Fitting a helical minibinder to a phage head-tail joining protein

A surface that mixes nonpolar side chains with exposed backbone poses a double problem: a binder must cover the hydrocarbon while leaving each polar group a hydrogen-bond partner. The target here, a phage head-tail joining protein from an unclassified Syntrophorhabdus, presents such a surface to a 70-residue minibinder. All structures and changes in binding described below are computed, and none is measured.

Target sequence: MTIGAMNKRITIQHSTRIADGLGGWTISWADTGTVWAAIWPVSASEQVKAMGQTMTITHRIRIRHRGNIRASHRIKYGNRYFNIVAITNPNEANEYLDILAKEAA

Starting binder: SPLEELLRIIYEFVRDFVATAKAAGYSEAVRRRLRRMLRRVRQSDPEGRRRWLHLLLRYIREAQLRHEAQ

Predicted structure:
């Protein structure tokens, strides 16, 4: 495991529901906040072939510990988007958060 | 191998989540399920370990989403 420099600027986004005018809803994303992050790719191509797409993690993302980040949020990095799969606070130390993520196609 | 590396990353993640679930406020029922699934991961051969890790990670995601909704 590497600590990694947090030298990438990401935006955390939360979803909201907006009426579509047809009695249903569509999902809209709004910015929650912008933070520094480390981003590491997980070698996905071999695992997709071997797993039959059973494992859908493409990246690890690490940020400094903070509130107001949830598994239901997503991460924007430039024109790239990542769906959060899970979040943990290693050792409950409140130092950083580890995020397993899947990049949206 | 890339698969072994992915499984190690997931295993360390789920192990840490299970170890901290009490402090994070998850119910005893959720924590008991987490411990049971982690035991399955540890007791399984390589193919079973892959399947149980996938199931455990999905369960963690669902548990986090439910926890956020409270």
């Amino acid at each position: 495991m590497t600590i990694g420099a947090m030298n990438k600027r990401i935006t955390i986004q939360h979803s909201t529901r907006i009426a579509d005018g047809l009695g249903g809803w569509t999902i809209s994303w709004a910015d929650t906040g912008t933070v520094w992050a480390a981003i590491w790719p997980v070698s996905a191509s071999e695992q997709v072939k071997a797993m039959g797409q059973t494992m859908t993690i493409t990246h690890r993302i690490r940020i400094r510990h903070r509130g107001n980040i949830r598994a239901s949020h997503r991460i924007k990095y430039g024109n790239r988007y990542f769906n959060i799969v899970a979040i943990t606070n290693p050792n409950e130390a409140n130092e950083y958060l580890d995020i397993l993520a899947k990049e949206a196609a | 191998s890339p698969l072994e590396e992915l499984l190690r990353i997931i295993y360390e993640f789920v192990r840490d989540f299970v170890a901290t679930a009490k402090a994070a406020g998850y119910s005893e029922a959720v924590r008991r399920r987490l411990r049971r699934m982690l035991r399955r991961v540890r007791q399984s051969d390589p193919e079973g370990r892959r399947r149980w890790l996938h199931l455990l990670l999905r369960y963690i995601r669902e548990a986090q989403l439910r926890h956020e909704a409270q």

On the binder's first helix, Leu6 rests against target Val42, Met55 and Ile57, and Phe13 against target Ala86, Ile87, Thr88, Asp98 and Leu100. On its third helix, Leu57 covers target Val85 and Leu100, while Arg61, Gln64 and Glu68 hydrogen-bond to the target's backbone. Each step modifies the current lead, initially this design, and is compared with it.

In the first step, Ala23→Arg + Leu53→Tyr + Gln64→Trp makes predicted binding far weaker. Gln64 hydrogen-bonds to the backbone of target Ile87; tryptophan spreads over target Arg70, Ala71 and Ile84 through Ile87 but gives up that bond. Binder position 23 still meets target Glu92, and position 53 has no steady contact. The lost bond may matter, though no replacement is isolated. The starting design stays.

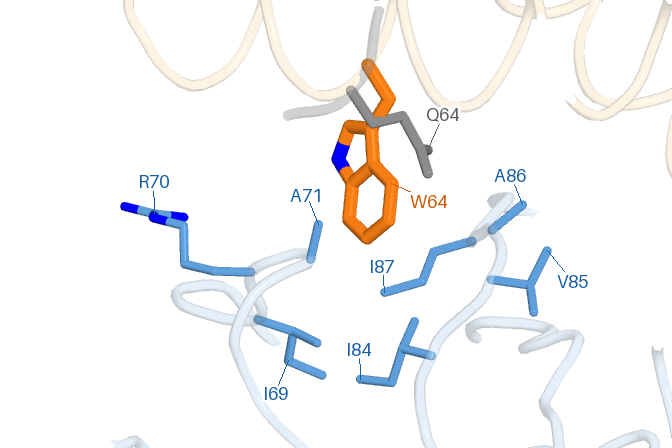
Gln64→Trp beside target Arg70, Ala71 and Ile84 through Ile87, with the old side chain gray, the new one orange and target residues blue. The close-ups each come from a single predicted structure, whose polar contacts are dashed; the text goes by what most predictions agree on, which may be fewer bonds.

The binder bearing Leu65→Val is predicted to engage the target less tightly than the current lead does, and is set aside. Leucine lies against the target loop at Ala71 and Ser72, which valine only grazes. The shorter, β-branched side chain probably lacks the necessary reach.

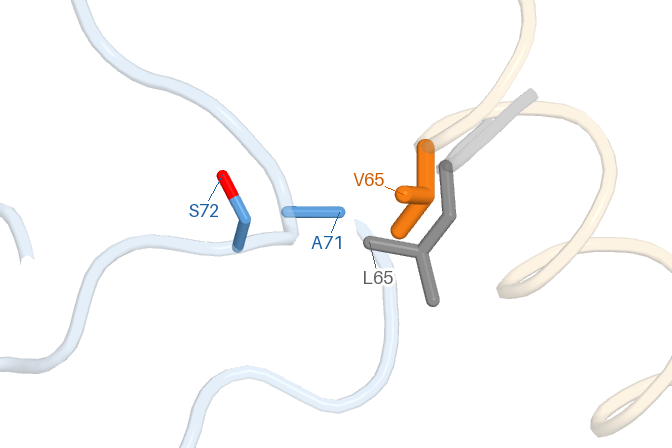
Leu65→Val beside target Ala71 and Ser72.

For Thr20→Ser + Arg36→Glu + Arg50→Ala, the direction of predicted binding is upward, and all three enter the current lead. On the first helix, Thr20 leans on target Asn91 and Glu92, whereas serine hydrogen-bonds to the Asn91 backbone. Binder positions 36 and 50 have no steady target contact before or after, although their replacements lower the net charge. The gain cannot be assigned to any one of them.

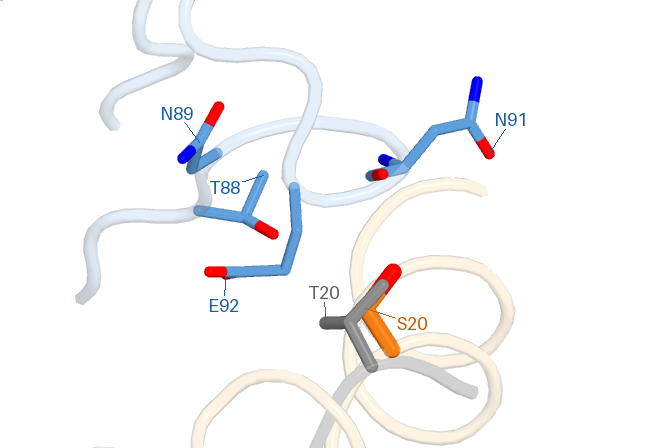
Thr20→Ser near target Asn91 and Glu92.

Leu6→Gln + Phe13→Tyr + Glu68→Lys is expected to make binding far weaker and is discarded. The binder can no longer be placed reliably, so its new contacts are unknown. Plausibly, polar groups suit the largely nonpolar surroundings of Leu6 and Phe13 poorly, and lysine cannot accept hydrogen bonds as Glu68 can beside target Ala71.

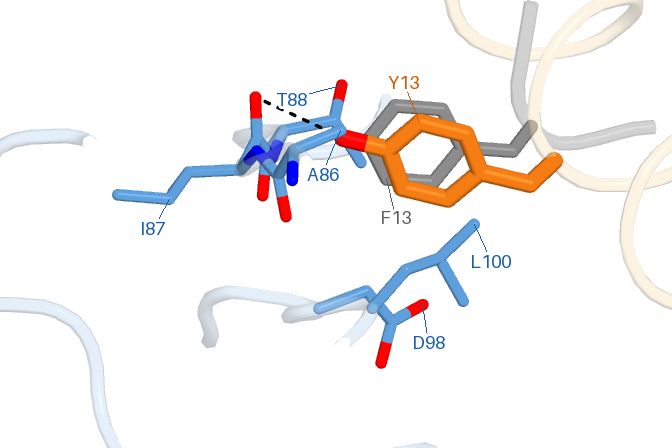
Phe13→Tyr with target Ala86, Ile87, Thr88, Asp98 and Leu100.

The binder bearing Leu3→Ser + Leu6→Phe + Ala29→Glu is modelled as engaging the target about as tightly as the current lead, which stays. Position 3 exchanges contact with target Met51 for hydrogen bonds to Glu46. Phe6 keeps target Val42 and Ile57 and meets Glu46 in place of Met55, while binder position 29 remains outside the interface. Gains and losses may cancel.

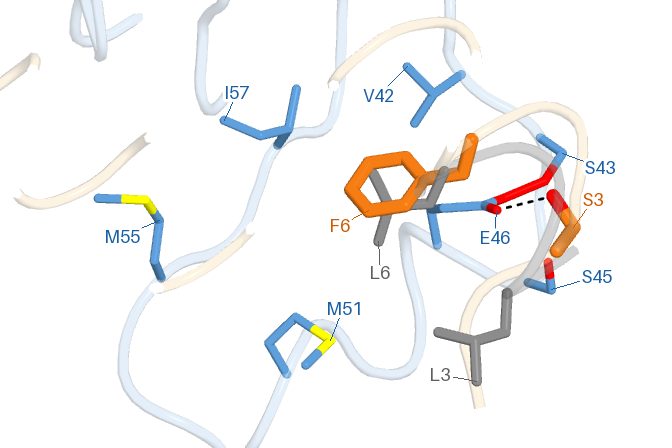
Leu6→Phe and Leu3→Ser among target Val42, Glu46, Met51, Met55 and Ile57.

With Leu3→Met + Phe17→Tyr + Leu65→Ile, predicted binding moves sharply downward, and none is kept. Met3 loses leucine's contact with target Met51, and Tyr17, like phenylalanine, only brushes target Ile87 and Thr88. Ile65 retains just a faint contact with target Ala71. The resemblance to valine suggests that β-branching fits poorly here, although the other replacements may contribute.

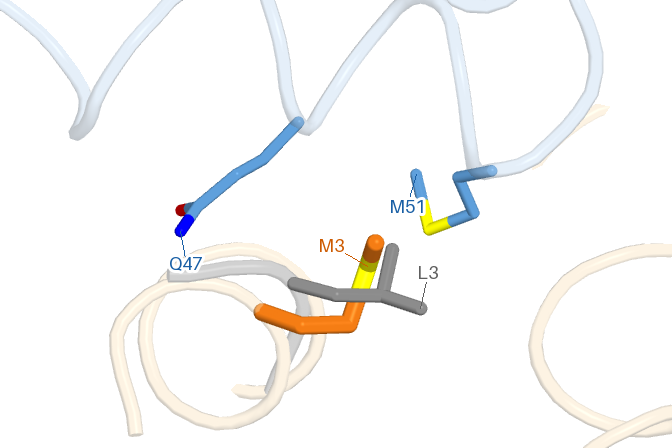
Leu3→Met near target Gln47 and Met51.

His54→Phe makes predicted binding stronger and joins the current lead. In the preceding lead this third-helix histidine scarcely reaches target Thr56, whereas phenylalanine settles against target Val48, Met51 and Gln53. Binder Leu3 also gains target Gln47, and binder Leu57 gains target Ile57. The benefit belongs to this single replacement and probably comes from burying nonpolar surface beneath a hydrophobic ring.

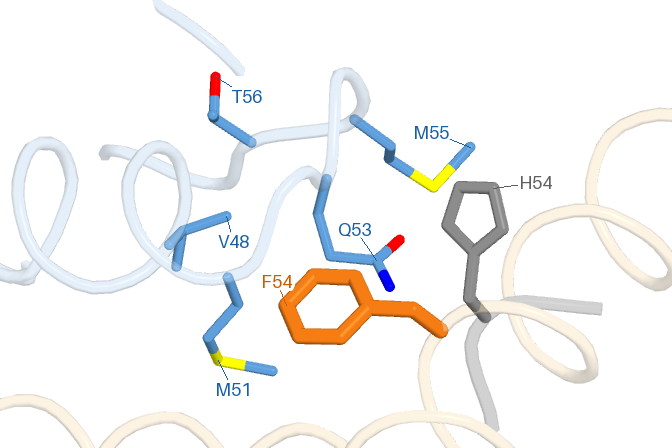
His54→Phe among target Val48, Met51, Gln53 and Thr56.

The binder bearing Leu3→Glu + Phe54→Gln + His67→Leu is expected to hold the target less tightly than the current lead, and is dropped. Glu3 loses target Met51 and only skims Gln47. Gln54 replaces the ring's close fit with glancing contacts, and binder position 67 stays out of the interface. Two polar replacements apparently uncover the patch around target Met51, though their shares are unresolved.

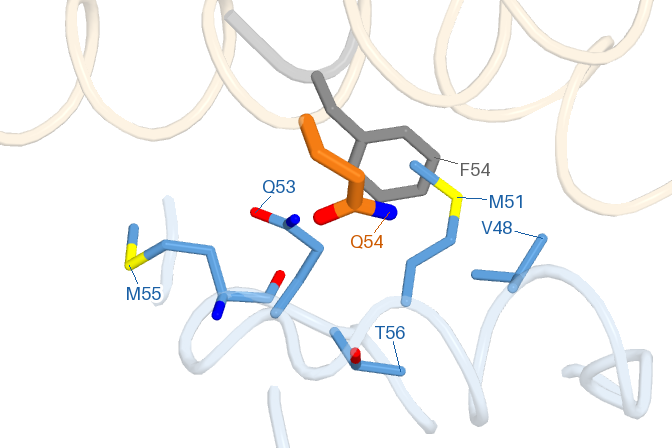
Phe54→Gln among target Val48, Met51, Gln53 and Met55.

For Leu6→Val + Ser20→Ala + Gln64→Arg, computed binding falls steeply, leaving the current lead unchanged. Val6 no longer reaches target Ile57, while Ala20 meets target Glu92 as serine now does. Arg64 keeps the bond to the target Ile87 backbone and adds one to that of Ile69, but leaves Ala86. Binder Arg61 and Glu68 lose bonds to target Val85 and Ser72, respectively. A shortened residue 6 or a bulky residue 64 could be responsible.

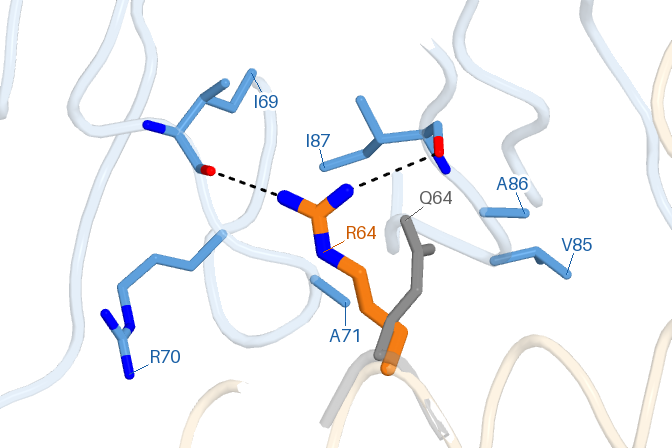
Gln64→Arg beside target Ile69, Ala71, Ala86 and Ile87.

Arg58→Lys makes essentially no difference to predicted binding, so arginine stays. Both side chains lie against target Met55 from the third helix, and their similar aliphatic stems and positive tips presumably serve equally well.

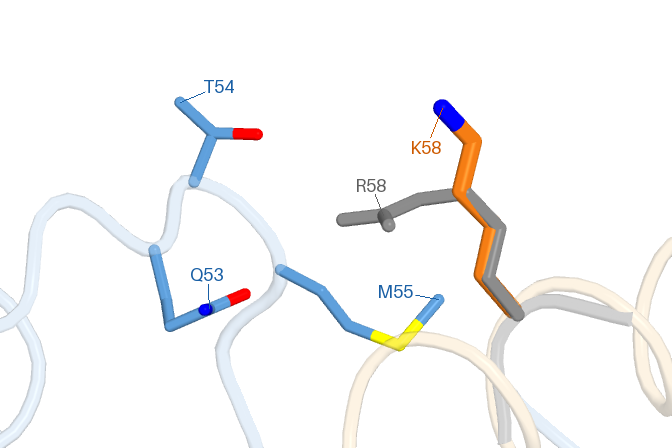
Arg58→Lys beside target Gln53, Thr54 and Met55.

The binder bearing Leu57→Phe is predicted to engage the target far less tightly than the current lead, and leucine is retained. Both residues touch target Met55, Ile57, Val85 and Leu100, so the contacts do not explain the loss. One possibility is that a rigid, larger ring fits badly in a space that suits leucine.

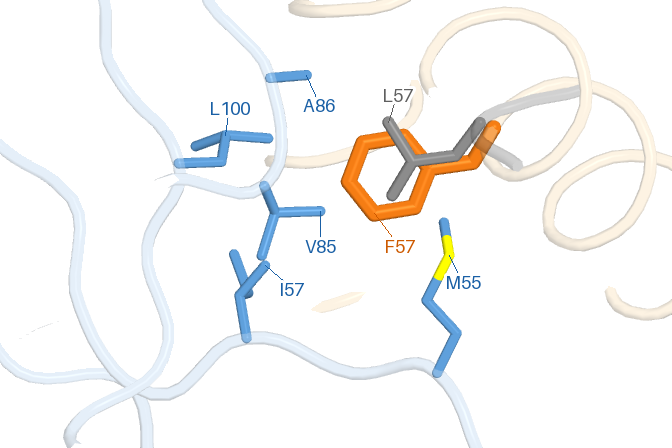
Leu57→Phe among target Met55, Ile57, Val85 and Leu100.

With Arg61→Pro, predicted binding shows no clear movement, and the current lead stands. Proline keeps contact with target Val85 but loses Met55 and the hydrogen bonds to the Ile84 and Val85 backbone; binder Leu57 also loses much of its packing. Since proline usually disturbs a helix as well, this tolerance is surprising and unexplained by the contacts.

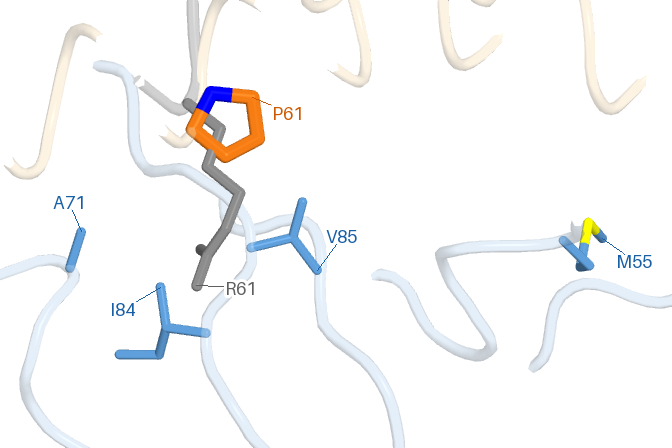
Arg61→Pro near target Met55, Ile84 and Val85.

Ala50→Ile + Arg58→Leu + Leu65→His makes modelled binding far weaker and is rejected. Binder Ile50 loses alanine's faint touch on target Met51, while Leu58 adds target Ala50 and Gln53 to Met55. His65 still meets target Ala71 and Ser72, and binder Leu3 shifts from target Gln47 and Met51 to Glu46. That shift or the polarity of histidine may be costly, but the contacts identify no clear cause.

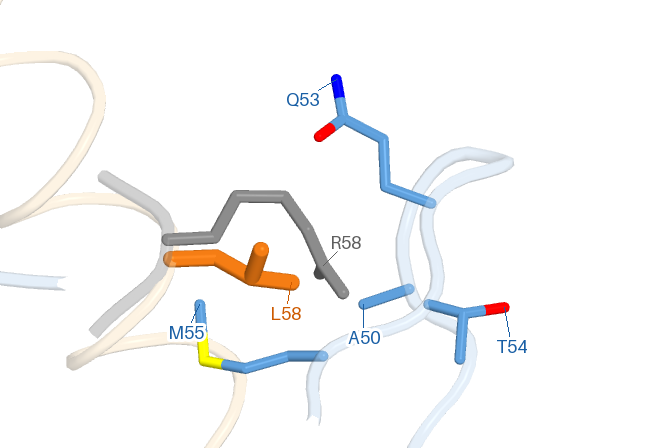
Arg58→Leu beside target Ala50, Gln53 and Met55.

The binder bearing Glu4→Gln + Leu56→Phe + Glu68→Asp is computed to engage the target less tightly than the current lead, and is not carried forward. Of these positions, only 68 steadily contacts the target. Aspartate still bonds to the target Ala71 backbone but loses glutamate's packing against Ala71 and its bonds to Ser72. Being one methylene shorter, it may fit this loop less well, though indirect effects of the other replacements remain possible.

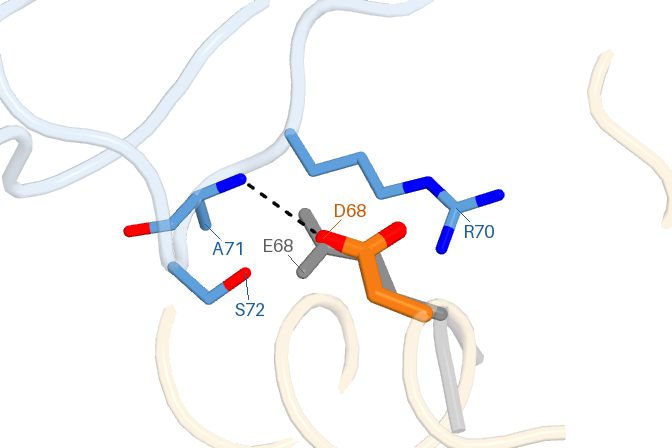
Glu68→Asp beside target Arg70, Ala71 and Ser72.

For Arg51→Asn, predicted binding stays about level, and arginine remains. Asparagine, early in the third helix, hydrogen-bonds to target Gln53, which arginine hardly reaches. Such a bond may do little more than replace one made with water.

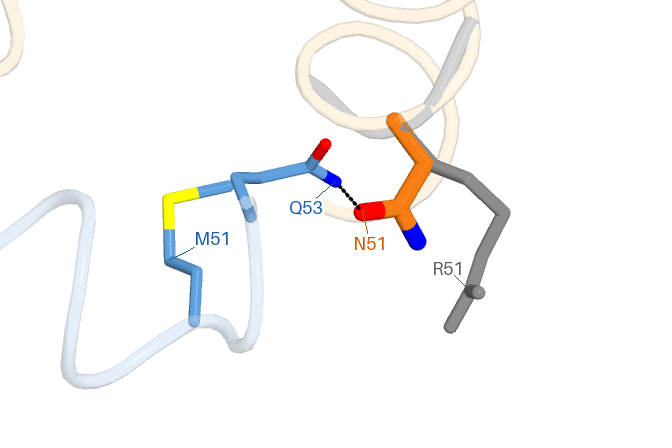
Arg51→Asn near target Met51 and Gln53.

Pro2→Glu leaves expected binding much the same and is not adopted. Contact at this tip of the first helix moves from target Ala44 to the neighboring Ser43, which appears to be an even exchange at the rim of the site.

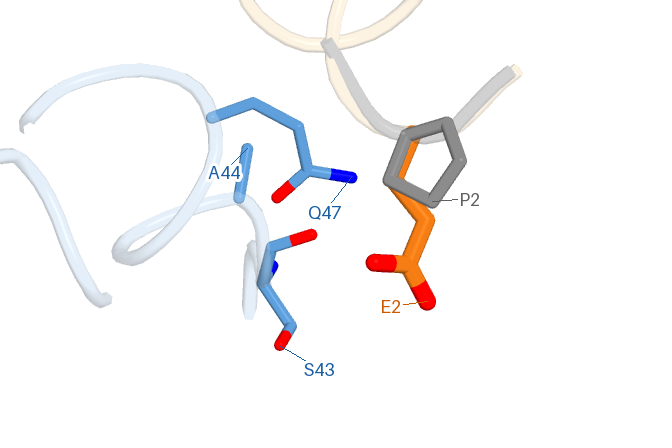
Pro2→Glu near target Ser43, Ala44 and Gln47.

The binder bearing Leu3→Met alone is predicted to engage the target about as tightly as the current lead, which is kept. Methionine retains target Gln47 and Met51 and adds Val48, while binder Glu68 loses its bonds to target Ser72, suggesting that those bonds are not essential. The result also points toward Tyr17 or Ile65 in the earlier combination containing Met3, although that binder lacks Phe54.

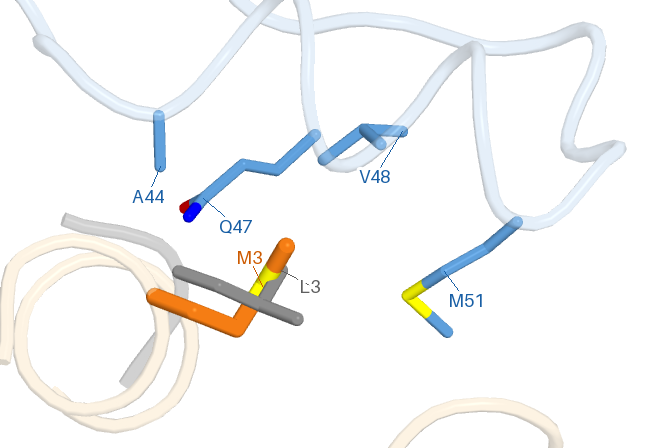
Leu3→Met among target Gln47, Val48 and Met51.

The best design overall carries Thr20→Ser + Arg36→Glu + Arg50→Ala + His54→Phe. Its interface is modelled with confidence, and its predicted binding is far better than that of the starting design.

Final binder: SPLEELLRIIYEFVRDFVASAKAAGYSEAVRRRLREMLRRVRQSDPEGRARWLFLLLRYIREAQLRHEAQ

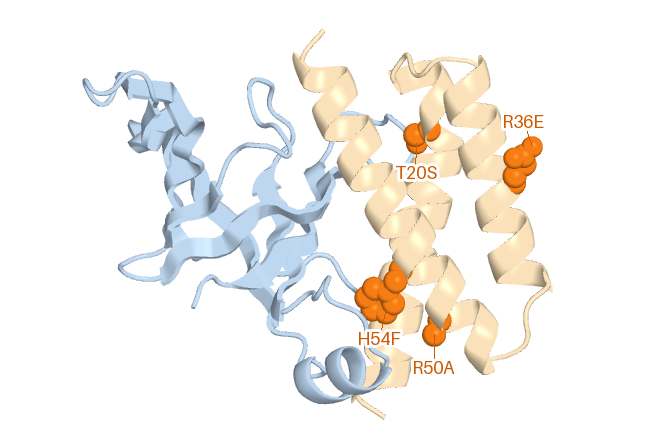
The final complex, with the target pale blue, the binder pale orange and side chains that differ from the start as orange spheres.

The predictions favor a hydrophobic center with closely fitted side chains. The clearest preferences are phenylalanine at binder position 54, against target Val48 and Met51; leucine at 57, among target Met55, Ile57, Val85 and Leu100; and leucine at 65, against target Ala71 and Ser72. Binder Leu3, Leu6 and Phe13 extend this surface, while Gln64 and Glu68 offer polar groups to the target backbone at Ile87 and Ala71. A small Ser20 lies beside target Glu92. The evidence for binder positions 6, 13, 20, 64 and 68 comes only from combined replacements.

The predictions disfavor an aromatic ring at binder position 57 and β-branching at 65. Less certainly, they disfavor glutamine at 54, a small or polar residue at 6, bulk at 64, and a shortened or positive residue at 68. Binder positions 2, 3, 51, 58 and 61 tolerate the single replacements tried without gaining from them, so added contacts or hydrogen bonds alone are a poor guide to predicted affinity for this target.